Residue swaps in a three-helix minibinder against an integrase SAM-like domain

The surface covered by the binder is a polar, strongly basic face of the target, the phage integrase N-terminal SAM-like domain-containing protein from Actinomycetes. Several arginines line it, with small polar residues and a short greasy stretch between them. The binder is an 88-residue minibinder. All structures and binding effects here are computed, not measured, and may be mistaken.

Target sequence: MFEAMLDGWAMQQRTRFLKAQTIQSRVDLVRRFAAFTKEYPWQWQAAEVEAFIDHLRSGQRPIVVSTARGYQNALRLFMEYVTDARYAWQQTCEEKFGQAPVQILHEWEHRRPRCRVRRRFPTRPAGL

Starting design: MEKLIKKLEELLDVAEAIDEEFGEEIEASELIDEFIQVSVLAQDFLYAPEKKTEEEGRAIIKEQKKTYRAALKFLKDEGLDVSHIKVN

The predicted pose of the binder on its target:
């Protein structure tokens, strides 16, 4: 089940024209998170993501904030994929395991992409 | 390899300095996706360098320099003082 989720997510990202290197980086991170929790996506909770990031920020070589944001974004986008009704992962997991993946990460953080970069260039500030 | 690791870490420190002072400005910019991704690639290299080649490391360093210099130029064009942050 988990490997099929990753394969489907990689395919979704390819059809959205993400670079292969970005897709592999995201998939590898989700695998690292799975190994950290020793659990499947239908068991994951927000506290485990917090523990994972704290673990990566506490070591000899702490990850920088921009990396932490990228890792959190990868996990959020994976959970967005497996909770999207179009792919029926929640229904399949409920039928097979009695549990379904739920979105445990939200985009309400005070820092988020402004996204206008894909539709126009940033407005240059006036003087000073 | 050891020189590459040191350079990747040095450039990640530049990214951290930019994010610490100007994180909101970078997040609102066109550069945010590239800024995050190049830092992730550098960190992924550092996580398991034995699984990487020196050519991969040099390519990541090149992209870090390009991206962090573009971020500093963007901030300077916004009227912010970035003279204390250098990409070497």
């Amino acid at each position: 089940m988990f490997e099929a989720m990753l394969d489907g997510w990689a395919m979704q990202q390819r059809t959205r024209f993400l670079k292969a290197q970005t897709i592999q980086s995201r998939v590898d991170l989700v695998r690292r998170f799975a190994a950290f929790t020793k659990e499947y996506p239908w068991q994951w909770q927000a506290a485990e993501v917090e523990a994972f990031i704290d673990h990566l920020r506490s070591g000899q070589r702490p990850i920088v904030v921009s990396t932490a944001r990228g890792y959190q974004n990868a996990l959020r986008l994976f959970m967005e994929y497996v909770t999207d009704a179009r792919y029926a992962w929640q229904q399949t997991c409920e039928e097979k395991f009695g549990q379904a993946p739920v979105q445990i990460l939200h985009e309400w953080e005070h820092r988020r992409p402004r996204c206008r970069v894909r539709r126009r260039f940033p407005t240059r500030p006036a003087g000073l | 390899m050891e020189k590459l690791i040191k350079k990747l870490e040095e450039l990640l420190d530049v990214a951290e300095a930019i994010d610490e002072e100007f994180g909101e400005e970078i997040e609102a910019s066109e550069l945010i996706d590239e800024f995050i991704q190049v830092s992730v690639l550098a960190q992924d290299f550092l996580y398991a360098p034995e699984k990487k080649t020196e050519e991969e490391g040099r390519a990541i360093i090149k992209e870090q320099k390009k991206t962090y210099r573009a971020a500093l130029k963007f901030l300077k064009d916004e009227g912010l003082d970035v003279s204390h942050i250098k990409v070497n």

In the starting model, two binder helices make the contacts. On helix 1, the binder's Glu9 and Glu16 form salt bridges with the target's Arg61 and Arg57, Asp19 forms one with the target's Arg111, and Leu12 packs against the target's Val64. On helix 2, the binder's Phe35, Ser39, Val40 and Gln43 lie along the target's Ile63 to Tyr71 stretch, while Asp44 hydrogen-bonds to the target's Ser25 and Tyr71, and Tyr47 packs against the target's Arg32. Each candidate below is compared with the best design so far, which at first is the starting design.

1. The first candidate carries p.Glu30Gln, in the loop between binder helices 1 and 2. The swap is computed to be neutral, and the best design so far stays as it is. Neither the old glutamate nor the new glutamine has a steady contact with the target, although the modelled pose shifts. Glutamine is similar in size but uncharged, so losing the negative charge here appears to cost little.

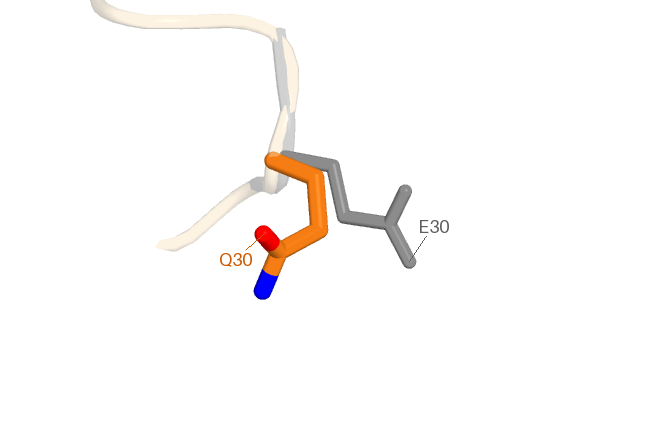
Close-up of p.Glu30Gln, with the old side chain in gray and the new one in orange; target residues would be blue, but none is close enough to be drawn. Each close-up shows one of several predicted models, with close polar atoms joined by dashes; the text counts only contacts that most of the models share.

2. In p.Glu78Phe, an acidic residue on binder helix 3 becomes a large aromatic one. The predicted effect is close to zero, so the swap is not carried forward. Position 78 has no steady target contact before or after, even though the pose shifts. With no partner in reach, the added ring probably has little on the target to act on.

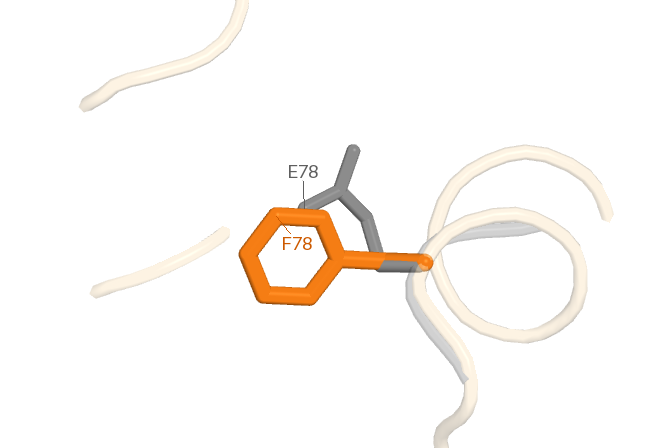
Close-up of p.Glu78Phe, with no target residue close enough to be drawn.

3. The same helix 3 position is changed again in p.Glu78Tyr, this time to an aromatic residue with a hydroxyl group. By the score it is level with the best design so far, which is kept. Where the glutamate touched nothing steadily, the tyrosine makes only marginal contact with the target's Pro122, in a shifted pose. So slight a contact is probably too little to change the predicted binding.

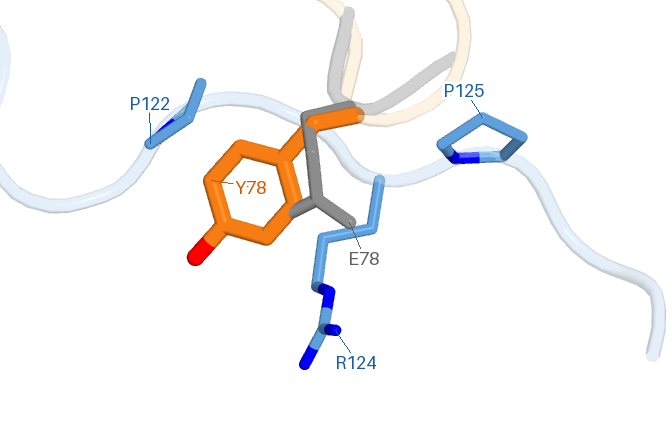
Close-up of p.Glu78Tyr, with the target's Pro122, Arg124 and Pro125.

4. Next, p.Glu30Phe returns to the loop between helices 1 and 2 and puts a bulky ring there. It is expected to leave affinity about unchanged, and the starting design remains the reference. The phenylalanine, like the glutamate, has no steady target contact. In the shifted pose the binder's Asp19 gains a salt bridge with the target's Arg69, yet no overall gain is predicted, and the contacts do not show why.

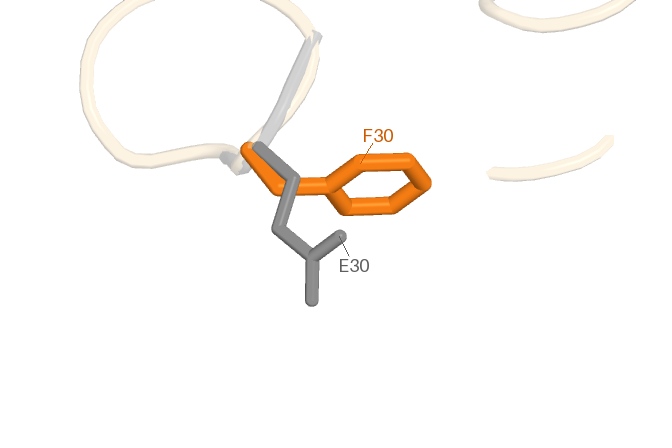
Close-up of p.Glu30Phe, with no target residue close enough to be drawn.

5. Near the end of binder helix 1, p.Glu27Phe replaces an acid with an aromatic side chain. The computed effect is neutral, and the swap is dropped. The old glutamate packs against the target's Arg111; the phenylalanine instead packs against the target's Arg69, Trp108 and Glu109. The binder's Asp19 also gains a salt bridge with the target's Arg69. These contacts look richer on paper, and they do not explain the lack of a predicted gain.

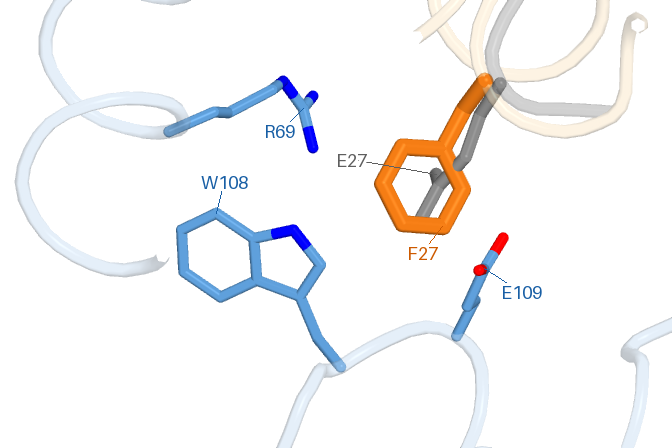
Close-up of p.Glu27Phe, with the target's Arg69, Trp108 and Glu109.

6. On binder helix 2, p.Gln37Leu exchanges a polar side chain for a greasy one of similar size. It is inferior by the score and is not kept. The glutamine packs against the target's Thr22, whereas the leucine hardly reaches it. A new hydrogen bond from the binder's Gln43 to the target's Thr67 does not make up the predicted loss. Leucine's lack of polarity is a likely reason, since Thr22 and nearby Ser25 on the target are both polar.

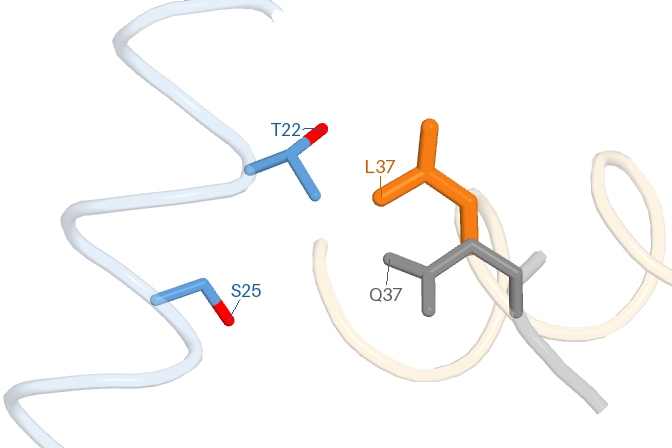
Close-up of p.Gln37Leu, with the target's Thr22 and Ser25.

7. The swap p.Asp77Gly removes an acidic side chain from binder helix 3. Its predicted effect is negligible, and the best design so far is unchanged. Neither residue has a steady contact with the target, though the pose shifts. Glycine tends to loosen helices, but no penalty is predicted here, perhaps because the position lies away from the interface.

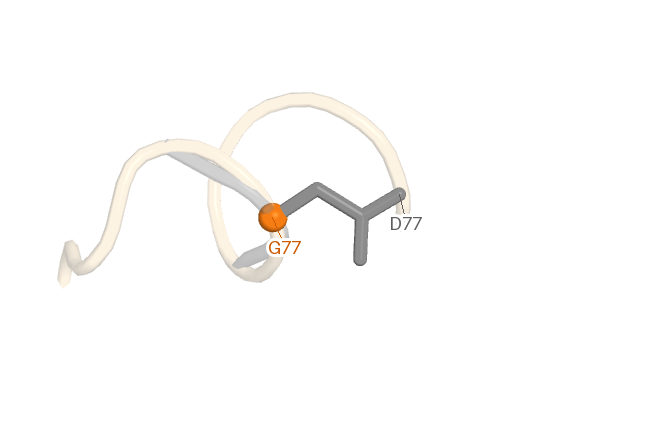
Close-up of p.Asp77Gly, with no target residue close enough to be drawn.

8. Toward the end of binder helix 2, p.Leu46Val trims one greasy side chain to a smaller one. The swap is computed to be unfavorable and is left behind. The leucine only grazes the target's Arg61, and the valine loses even that. A salt bridge gained between the binder's Asp19 and the target's Arg69 does not rescue the prediction. The smaller size of valine may be responsible, although the lost contact was slight to begin with.

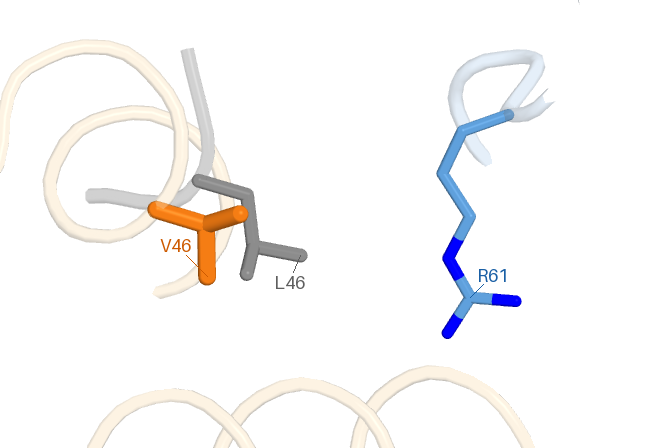
Close-up of p.Leu46Val, with the target's Arg61.

9. At the start of binder helix 2, p.Leu31Glu puts a negative charge where a greasy residue was. The predicted effect is strongly negative, and the swap is rejected. Neither side chain has a steady contact with the target, so the contacts do not account for so large a drop. One possible inference is that the leucine helps hold the binder itself together, a role a charged side chain would fill poorly.

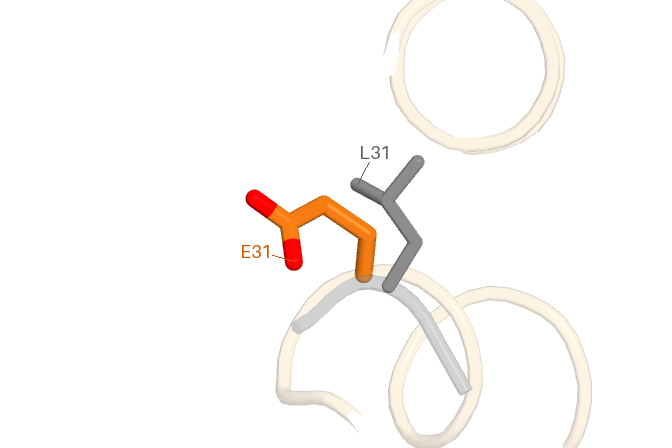
Close-up of p.Leu31Glu, with no target residue close enough to be drawn.

10. The loop position between helices 1 and 2 is changed once more in p.Glu30Lys, which reverses its charge. This candidate is expected to reduce affinity, so the starting design still stands. The lysine, like the glutamate, has no steady target contact, and the binder's Asp19 again gains a salt bridge with the target's Arg69. A likely reason is charge: a positive side chain should be less welcome near an arginine-rich surface, even without touching it.

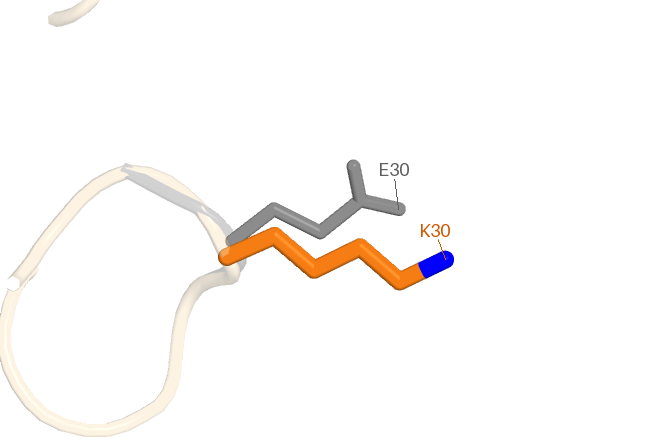
Close-up of p.Glu30Lys, with no target residue close enough to be drawn.

11. In p.Tyr47Ser, a large aromatic residue on binder helix 2 becomes a small polar one. The result is inferior by the score and is not carried forward. The tyrosine packs against the target's Arg32, while the serine scarcely meets it. The binder's Asp19 picks up a salt bridge with the target's Arg69, without a net predicted benefit. Serine is probably too small to replace the ring's contact with the arginine.

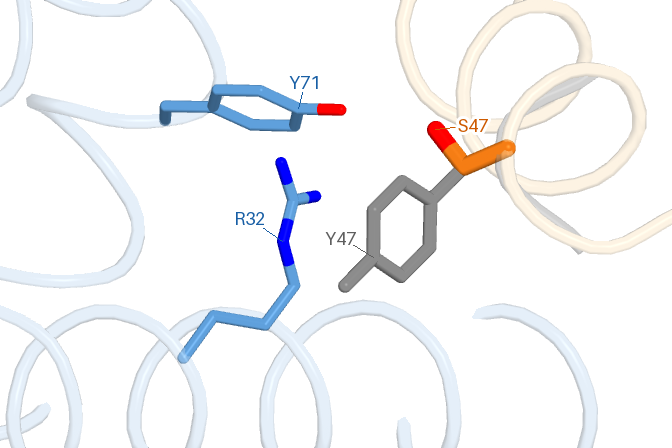
Close-up of p.Tyr47Ser, with the target's Arg32 and Tyr71.

12. A conservative swap, p.Ile32Leu, changes the shape but not the greasy character of a residue early in binder helix 2. The predicted effect is about nil, and the best design so far is retained. The isoleucine has no steady target contact; the leucine just brushes the target's Arg69. Similar size and polarity on both sides of the swap fit the flat result.

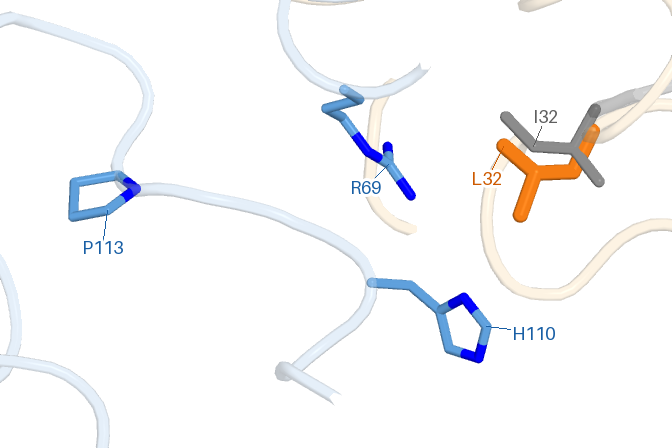
Close-up of p.Ile32Leu, with the target's Arg69, His110 and Pro113.

13. Position 27 on binder helix 1 is changed again, now from glutamate to leucine, in p.Glu27Leu. The swap is computed to be favorable and is carried forward, so this candidate becomes the best design so far. The glutamate packs against the target's Arg111, whereas the leucine packs against the target's Arg69 in a shifted pose. A mid-sized greasy side chain seems to suit this spot better than an acid or a bulky ring, though the contacts alone do not show why.

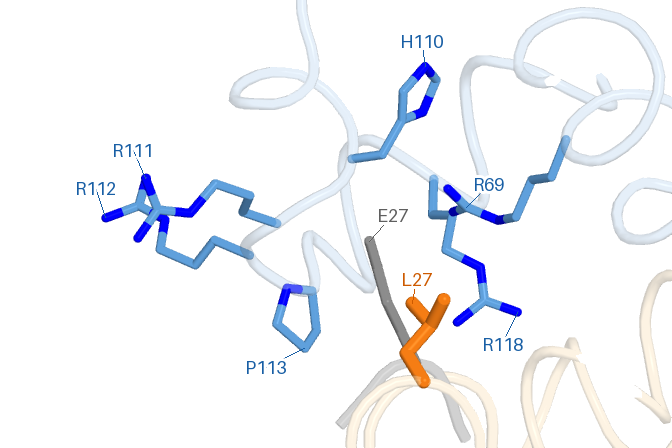
Close-up of p.Glu27Leu, with the target's Arg69, His110, Arg111, Arg112, Pro113 and Arg118.

14. Built on the Leu27 design, p.Glu16Pro alters the middle of binder helix 1. Its predicted effect is negative, and it is not kept. The glutamate forms a salt bridge with the target's Arg57, a side-chain hydrogen bond to the backbone of the target's Val65, and packing against Val64. The proline keeps only the packing. New bonds from the binder's Asp19 to the target's Arg69, and from the binder's Gln43 to the target's Thr67 and the backbone of Val64, do not compensate. Proline's lack of charge is a likely cause.

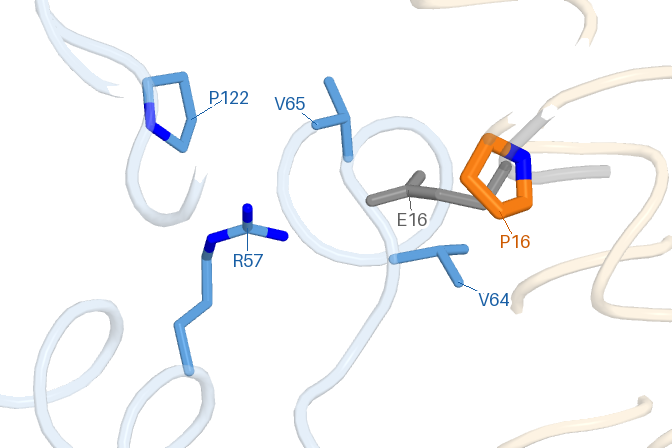
Close-up of p.Glu16Pro, with the target's Arg57, Val64, Val65 and Pro122.

15. Again on the Leu27 design, p.Gln37Arg places a long, positively charged side chain on binder helix 2. It is level by the score, and the Leu27 design remains the best so far. In this background the glutamine only lightly touches the target's Thr22, and the arginine has no steady contact at all. Arginine is still polar, which may be why it is tolerated where leucine was not.

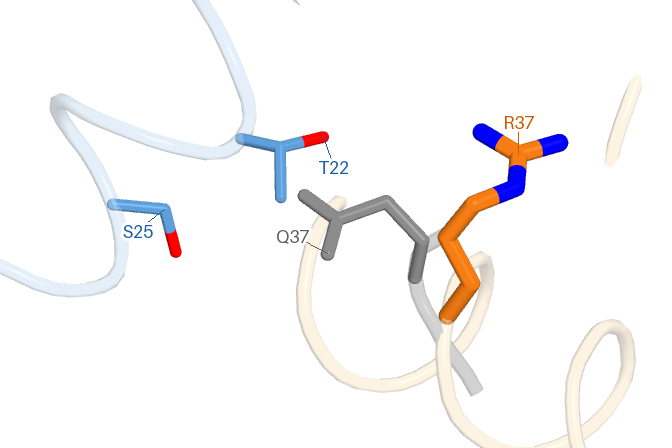
Close-up of p.Gln37Arg, with the target's Thr22 and Ser25.

16. With p.Ile36Asp, a greasy residue on binder helix 2 becomes acidic. The swap is expected to enhance affinity and is carried forward alongside Leu27 as the new best design. The isoleucine packs against the target's Arg69; the aspartate packs against the target's Ser66 and Arg69 and forms salt bridges with Arg69 and Arg111. The binder's Asp19 also gains a salt bridge with the target's Arg69, while Asp44 loses its hydrogen bond to the target's Tyr71. Opposite charges meeting at the two arginines probably explain the gain.

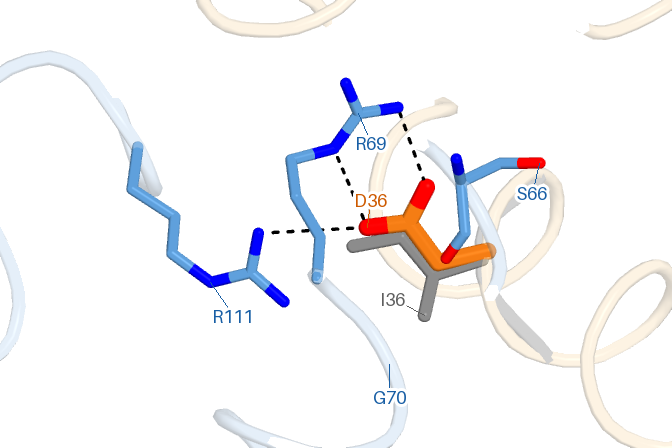
Close-up of p.Ile36Asp, with the target's Ser66, Arg69, Gly70 and Arg111.

17. On that design, p.Tyr47Phe removes the hydroxyl group from the aromatic residue on binder helix 2 but keeps the ring. The predicted effect is neutral, so the tyrosine stays. Both residues pack against the target's Arg32, and the binder's Asp44 regains a hydrogen bond to the target's Tyr71. The ring appears to matter here more than the hydroxyl.

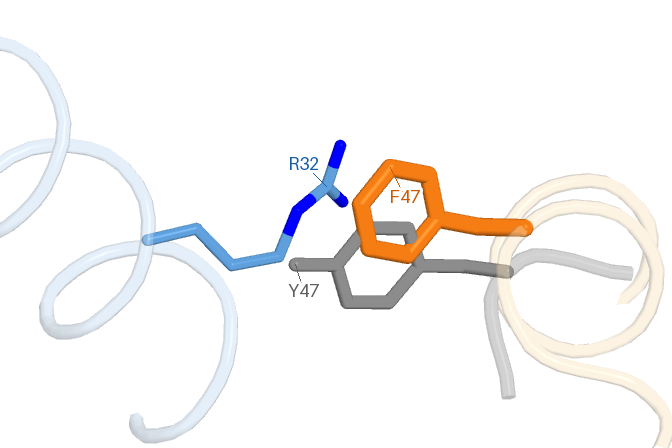
Close-up of p.Tyr47Phe, with the target's Arg32.

The best design overall is therefore the starting design with p.Glu27Leu and p.Ile36Asp, and it is computed to be far superior to the start. In its confidently predicted interface, the binder's Leu27 packs against the target's His110, Asp36 holds Arg69 and Arg111, and Asp19 now pairs with Arg69 instead of Arg111.

Final design: MEKLIKKLEELLDVAEAIDEEFGEEILASELIDEFDQVSVLAQDFLYAPEKKTEEEGRAIIKEQKKTYRAALKFLKDEGLDVSHIKVN

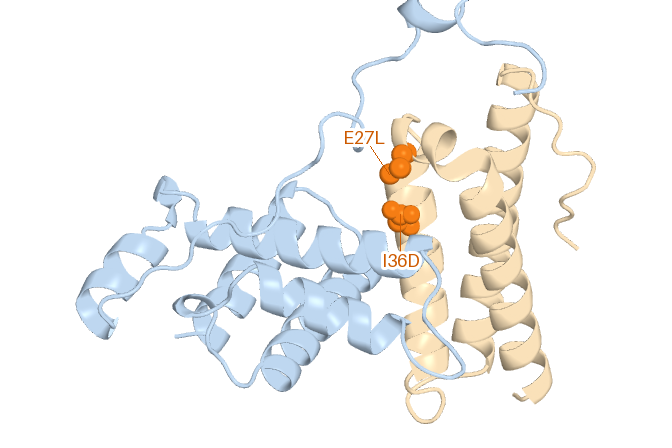
The whole final complex, with the target in pale blue, the binder in pale orange, and the side chains that differ from the start as orange spheres.

For this target, the predictions favor acidic side chains placed directly against its arginines. Binder position 36 gives the clearest case, with aspartate facing the target's Arg69 and Arg111. Position 16 agrees: its glutamate serves the target's Arg57 and Val65, and proline is a poor substitute. An acid is not best everywhere, however, since position 27 favors leucine over glutamate, while phenylalanine brings no gain.

Position 47 favors an aromatic ring against the target's Arg32, with or without a hydroxyl, and serine is too little. Position 37 favors a polar side chain near the target's Thr22; glutamine and arginine score alike, and leucine does worse. Other contact positions, such as the binder's Glu9, Leu12, Phe35 and Val40, were never varied, so their importance is only suggested by the model.

Residues with little or no target contact still deserve care. The predictions disfavor a positive charge at position 30, a negative charge at position 31 and a smaller side chain at position 46, while the swaps tried at positions 77 and 78 change little. Finally, a new contact is not proof of better binding: the salt bridge between the binder's Asp19 and the target's Arg69 appears in neutral, unfavorable and favorable candidates alike.